The target, dephospho-CoA kinase from Falseniella ignava: MYVVAITGGIATGKSTVTRFILELGYPVIDLDYVARQVVEVGQPCWQAIVDRFGTDILQQDQTLNRKKMGEIVFNDSDALEQLNQIMHPAIYQATLQQLAYYREEAEPLCFIDIPLLFETEENYPYDESWLIYVPENIQLERLMARDHLSKEEALQRMKQQQSIEWKKTVADRIIYNDGSFSQTYQQVRNELERIGKLITL

The starting binder, a 118-residue nanobody: QVQLVESGGGLVRPGGSLRLSCAASGSLSDFYRVGWYRQAPGKQRELVARINAVLETTYADSVKGRFTISRDNAKNAVYLQMNSLKPEDTAVYYCNAGDGRTPRGNYWGQGTQVTVSS

The site centred on target residues Leu22 to Val28, where a helix ends and a short loop leads into a strand. Around them lay the target's Gln37, Gln98, Tyr101, Tyr102, Glu105, Glu107 and Arg189. The nanobody set CDR1 and CDR2 against the helix end and loop, while CDR3 ran past the strand to the neighbouring helices. Numbering is sequential along each chain, with no antibody scheme applied. All structures and outcomes here were computed by structure prediction, and none was measured in an experiment.

The first step was R33S+D99T. In CDR1, Arg33 had formed a salt bridge with target Glu107 and lain against Gly25, hydrogen bonding to its backbone, while Asp99 in CDR3 only grazed target Leu22. The modelled interface deteriorated badly, and the nanobody could no longer be placed reliably. A serine is too short and lacks the charge to stand in for that arginine, which made position 33 the natural suspect, although the pair did not separate the effects.

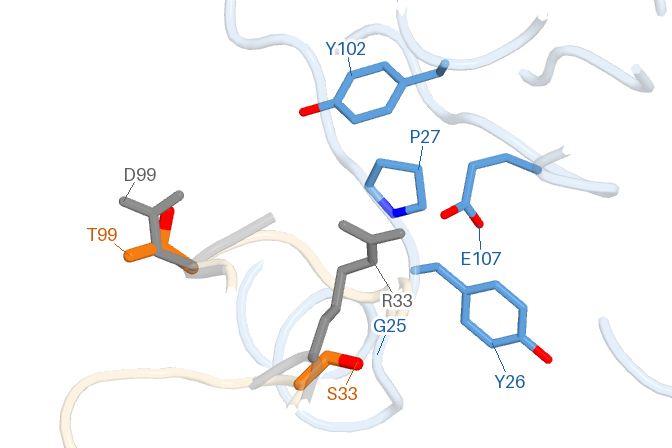
R33S+D99T laid onto the earlier pose near target Gly25, Pro27 and Glu107, with old side chains gray, new ones orange and target residues blue. The close-ups each come from a single predicted structure, whose polar contacts are dashed; the text counts only contacts that most of the models share.

Next, again on the starting sequence, came N52V+R104Y. Asn52 in CDR2 had touched target Leu24 and hydrogen bonded to its backbone; Arg104 in CDR3 had rested on target Gln37 and paired with Glu40. Predicted affinity fell steeply, leaving no trustworthy pose to inspect. Both mutations changed polar contact residues, and neither could be blamed alone.

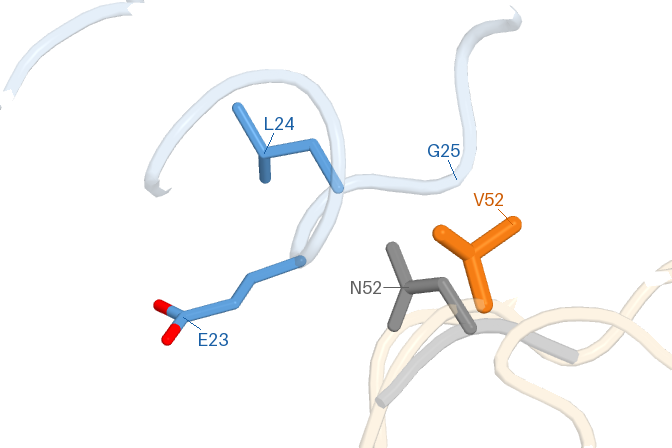
The N52V mutation beside target Glu23, Leu24 and Gly25.

E56Y replaced the CDR2 glutamate that formed a salt bridge with target Arg189. Computed binding went far down, and the arrangement of the complex became uncertain. Tyrosine can stack against arginine, but here that apparently did not substitute for a negative charge.

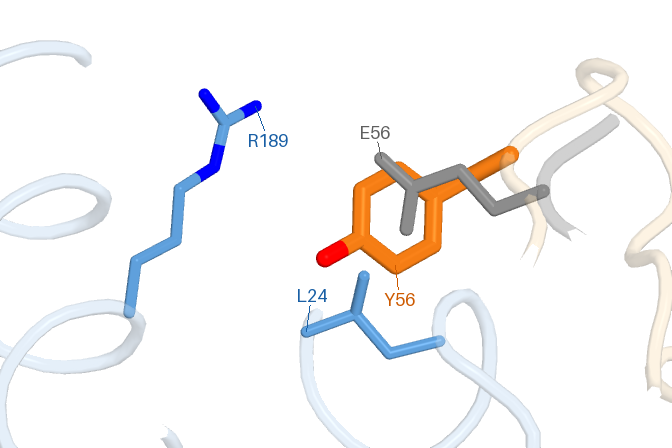
E56Y with target Leu24 and Arg189.

N52T+P103Y changed the asparagine at target Leu24 together with the CDR3 proline that nestled against target Gln98 and Tyr101. The variant was predicted to bind much worse and had no dependable pose. A branched threonine may have fitted poorly against the helix end, or CDR3 may have needed its compact, rigid proline.

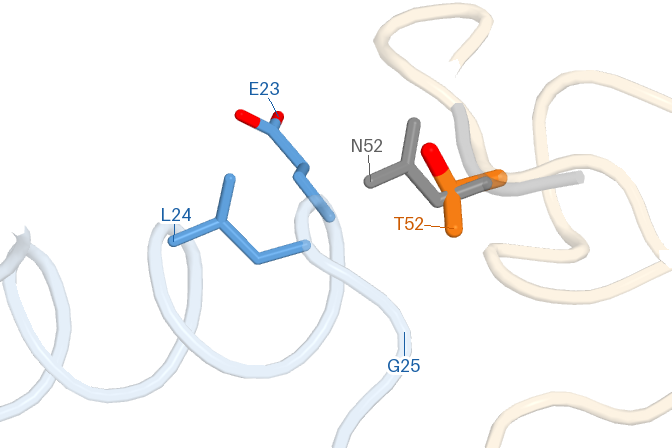
The N52T mutation next to target Glu23, Leu24 and Gly25.

With E56G, the side chain that paired with target Arg189 was removed altogether. Predicted affinity was far lower, and no convincing complex emerged. Since a large aromatic residue and the smallest residue had now fared alike, the lost carboxylate was the simplest explanation.

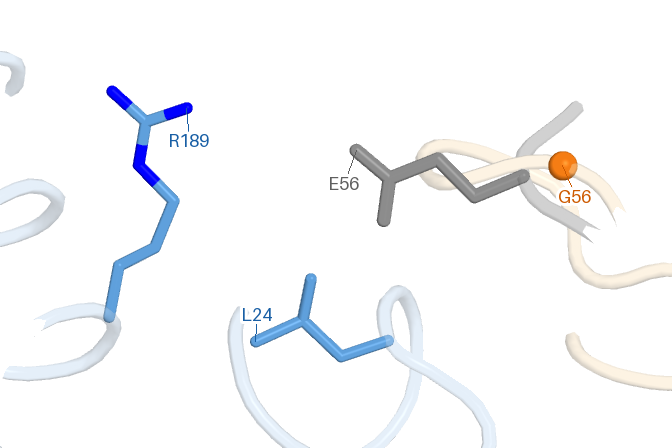
E56G shown with target Leu24 and Arg189.

The following step, T102Y, altered a CDR3 threonine that leaned on target Tyr33 and hydrogen bonded to Gln37. The modelled interface deteriorated. The new ring still met Tyr33, but the bond to Gln37 disappeared, as did one between binder Tyr32 and target Arg19. The added bulk may have shifted the nanobody, so the missing bonds were not necessarily the cause.

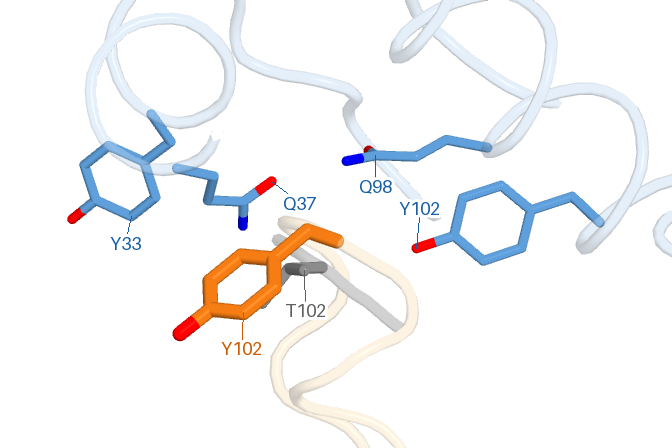
Binder mutation T102Y among target Tyr33, Gln37, Gln98 and Tyr102.

A53V+G100R enlarged two small residues that made main-chain hydrogen bonds with the target: Ala53 in CDR2 with Glu23, which it also pressed against, and Gly100 in CDR3 with Val28. Computed binding went down sharply, with no reliable placement. Such bonds hold the chains close together, so either the branched valine or the long, charged arginine could have been hard to accommodate.

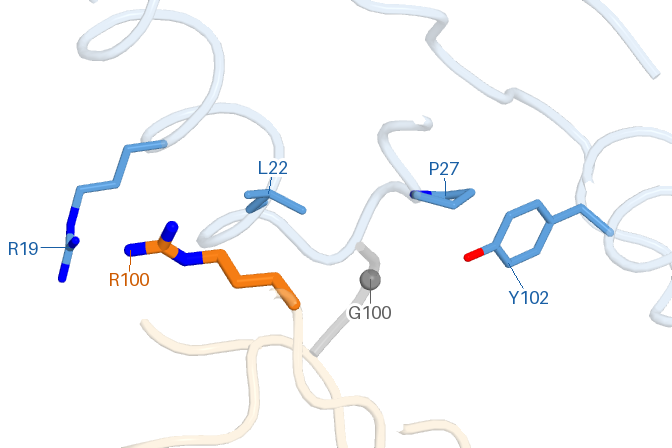
G100R laid onto the earlier pose, with target Arg19, Leu22, Pro27 and Tyr102.

R33Y changed, on its own, the arginine that spanned target Gly25 and Glu107. Predicted affinity fell a long way, and the nanobody found no well-defined position. This tied the loss to position 33 and suggested that the site called for arginine's positive charge and hydrogen bond donors, which size alone could not replace.

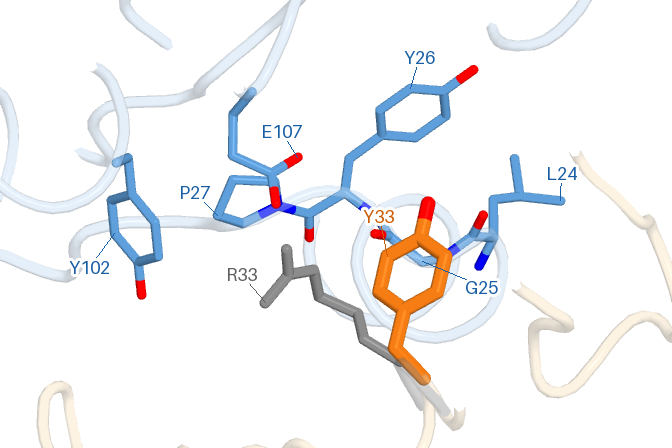
R33Y superimposed on the earlier pose, near target Gly25, Tyr26, Pro27 and Glu107.

Its CDR1 neighbour was mutated in Y32H. Tyr32 had covered target Leu22 and Glu23 and hydrogen bonded to Arg19. Computed binding was essentially unchanged, and the mutation was not kept. Histidine preserved the packing without the bond to Arg19, implying that this bond contributed little.

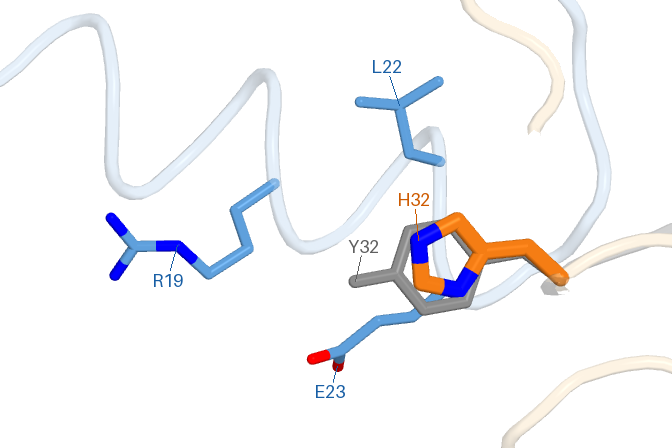
Y32H against target Arg19, Leu22 and Glu23.

D99N took the charge off the CDR3 aspartate that brushed target Leu22. Predicted affinity stayed about level, so the starting sequence remained the working design. Asparagine made the same glancing contact, and in this setting the charge seemed unimportant.

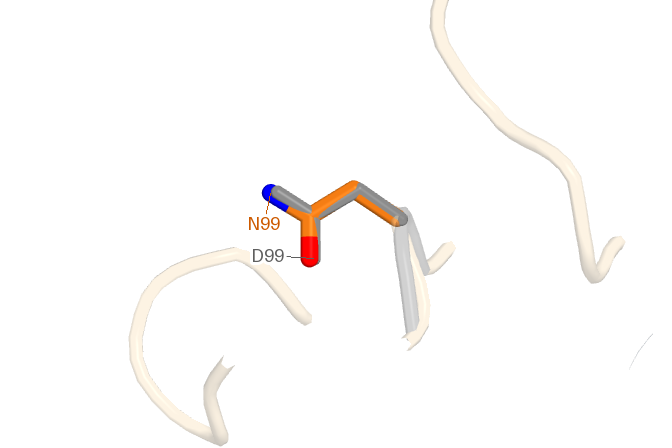
D99N, with no target residue close enough to be drawn.

N52G removed the side chain that lay on target Leu24 and bonded to its backbone. The variant was predicted to bind about as well as the working design and was not carried forward. Gly52 only skimmed target Glu23 to Gly25, but binder Arg50 now reached Gly25 and hydrogen bonded to its backbone, and binder Leu47 met target Pro108. The bond from Tyr32 to target Arg19 was lost again. The new contacts may have compensated for the asparagine, which suggested that the earlier valine and threonine variants had suffered from branching or from their partner mutations.

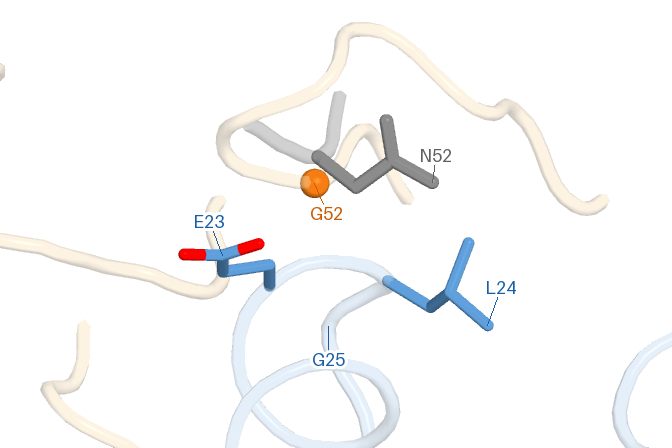
N52G beside target Glu23, Leu24 and Gly25.

P103S+R104P moved the CDR3 proline along by one position, replacing both the ring that sat on target Gln98 and Tyr101 and the arginine that reached Gln37 and Glu40. The modelled interface deteriorated severely, and no credible pose remained. Loss of Pro103 was a plausible cause, though it had not been tested alone.

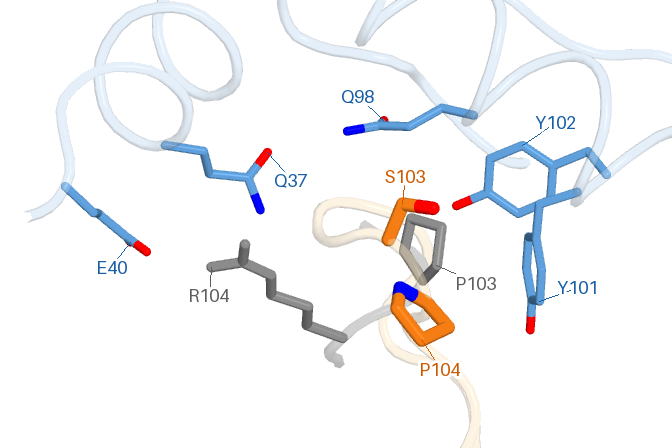
P103S+R104P with target Gln37, Glu40, Gln98 and Tyr101.

Then came T102F+P103R, at the threonine that contacted target Tyr33 and Gln37 and the proline that lay on Gln98 and Tyr101. Predicted affinity was lower. The loop rearranged so that Phe102 took over the proline's patch, touching target Gln98, Tyr101 and Tyr102 and bonding to the last through its backbone, while Arg103 hardly reached Gln37. Binder Arg101 gained a salt bridge to target Asp30, but Arg104 left target Gln37 and Glu40, and Tyr32 let go of target Arg19. Covering the patch from a different position apparently did not repay the disturbance.

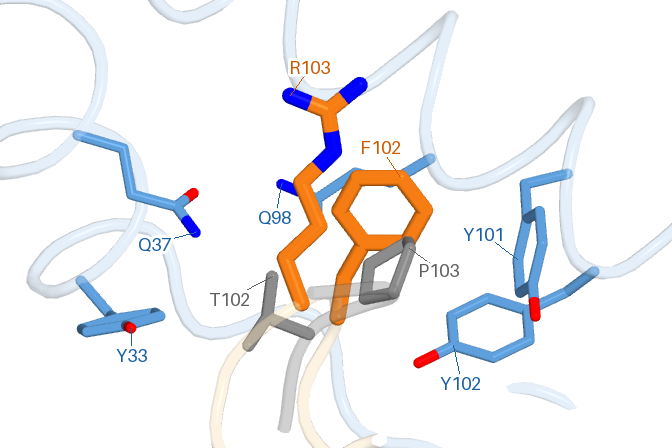
T102F+P103R among target Tyr33, Gln37, Gln98, Tyr101 and Tyr102.

Y32N+R104S shortened the tyrosine at target Arg19, Leu22 and Glu23 and the arginine at target Gln37 and Glu40. Predicted affinity rose, and this became the working design. Asn32 hydrogen bonded to the backbone of target Leu22 and Tyr26 and tucked against Leu22 and Gly25, whereas Ser104 made no lasting contact. Elsewhere, binder Asn106 settled on target Tyr101, binder Trp108 touched and hydrogen bonded to target Glu105, and Thr102 lost its bond to target Gln37. An amide suits the exposed backbone at a helix end, but either mutation could have brought the gain. The salt bridge to Glu40 was evidently dispensable here.

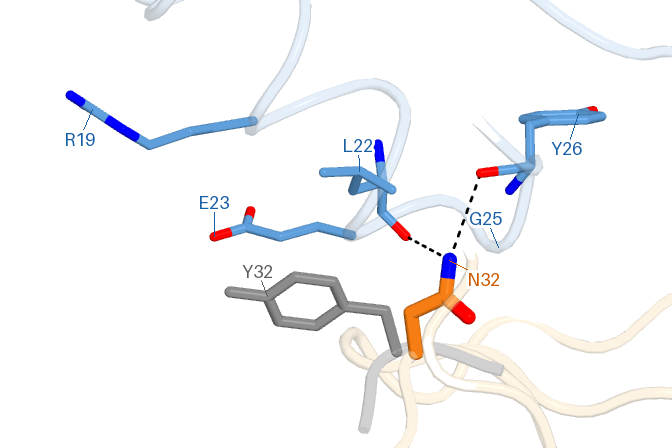
The Y32N mutation with target Arg19, Leu22, Glu23, Gly25 and Tyr26.

On that background, G100L added a side chain to the glycine whose backbone paired with target Val28. The modelled interface improved, and the mutation was kept. Leu100 retained the pairing, spread over target Gly25, Tyr26 and Pro27, and hydrogen bonded through its backbone to target Tyr102, which binder Pro103 now also touched. Asn32 gave up its backbone bonds and its contact with target Gly25. Burying the loop under a nonpolar side chain probably outweighed that loss. There was room at position 100 after all, so the trouble with A53V+G100R more likely lay in arginine's charge or length, or in the valine.

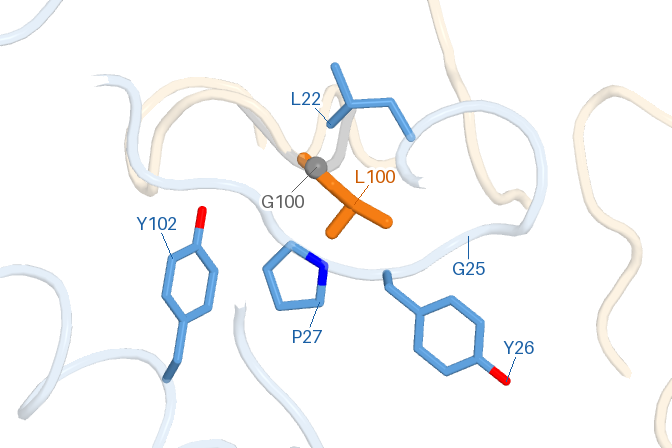
G100L with target Leu22, Gly25, Tyr26, Pro27 and Tyr102.

S104P replaced a serine that had no persistent contact with the target. Computed binding held about steady, and the working design kept its serine. Pro104 lay on target Tyr101 and Tyr102, while Pro103 moved from target Gln98 and Tyr101 to Tyr33. Binder Thr102 bonded to the backbone of target Val28 and Asp30, and Arg33 lost its packing against target Gly25. This looked like an even trade. It also showed that proline could be tolerated at 104, adding to the suspicion that P103S had done the earlier damage.

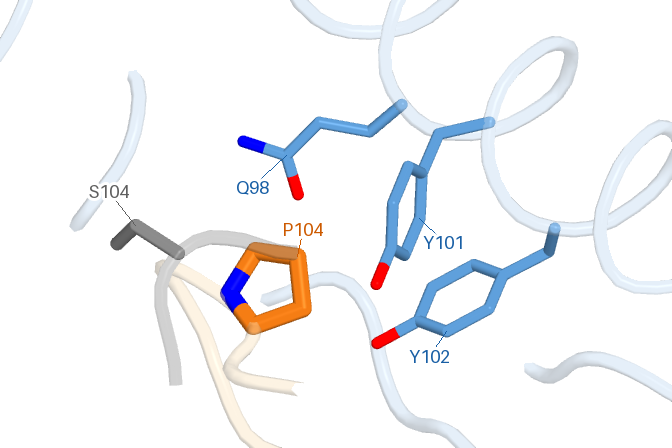
S104P near target Gln98, Tyr101 and Tyr102.

D99N was then tried again, now in a design where Asp99 had no consistent target contact. Predicted affinity was higher, and the mutation joined the working design. Asn99 just brushed target Leu22, and binder Asn32 came to rest against target Glu23. These small changes did not really explain the gain. The same mutation had been neutral earlier, so its effect seemed to depend on the intervening changes, perhaps the adjacent leucine.

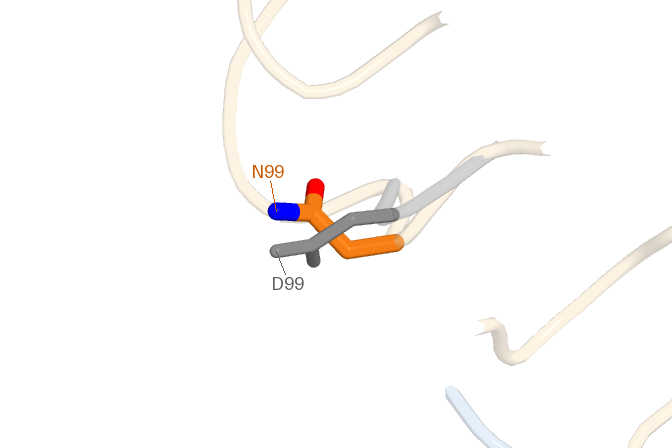
D99N in the binder, with no target residue near enough to show.

That was the best design of the run. It carried Y32N+D99N+G100L+R104S and was predicted to bind far better than the starting nanobody.

Its sequence: QVQLVESGGGLVRPGGSLRLSCAASGSLSDFNRVGWYRQAPGKQRELVARINAVLETTYADSVKGRFTISRDNAKNAVYLQMNSLKPEDTAVYYCNAGNLRTPSGNYWGQGTQVTVSS

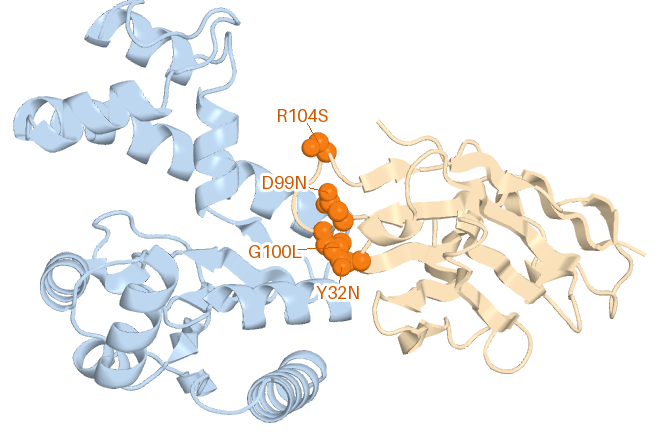
The whole final complex, with the target pale blue, the binder pale orange and the side chains of Y32N+D99N+G100L+R104S as orange spheres.

Taken together, the predictions favored a binder that gripped the target from Leu22 to Val28, with complementary charges alongside. The clearest requirements were a long, positive side chain at binder position 33, for target Glu107 and the Gly25 backbone, and an acidic one at 56, for target Arg189. Leucine at 100 covered the target loop while preserving the main-chain bond to Val28. Ala53 stayed close against target Glu23, and Pro103 occupied the patch formed by target Gln98, Tyr101 and Tyr102, although both were only ever mutated in pairs. Asparagine at 32 and serine at 104 were favored together, and asparagine at 99 only in the later background.

The predictions argued against removing either anchoring charge or putting an aromatic ring at binder position 102. With less certainty, they also disfavored replacing Pro103, placing branched side chains at 52 or 53, and putting arginine at 100. The contacts with target Arg19, Gln37 and Glu40 could be given up, and the best modelled interface did without them.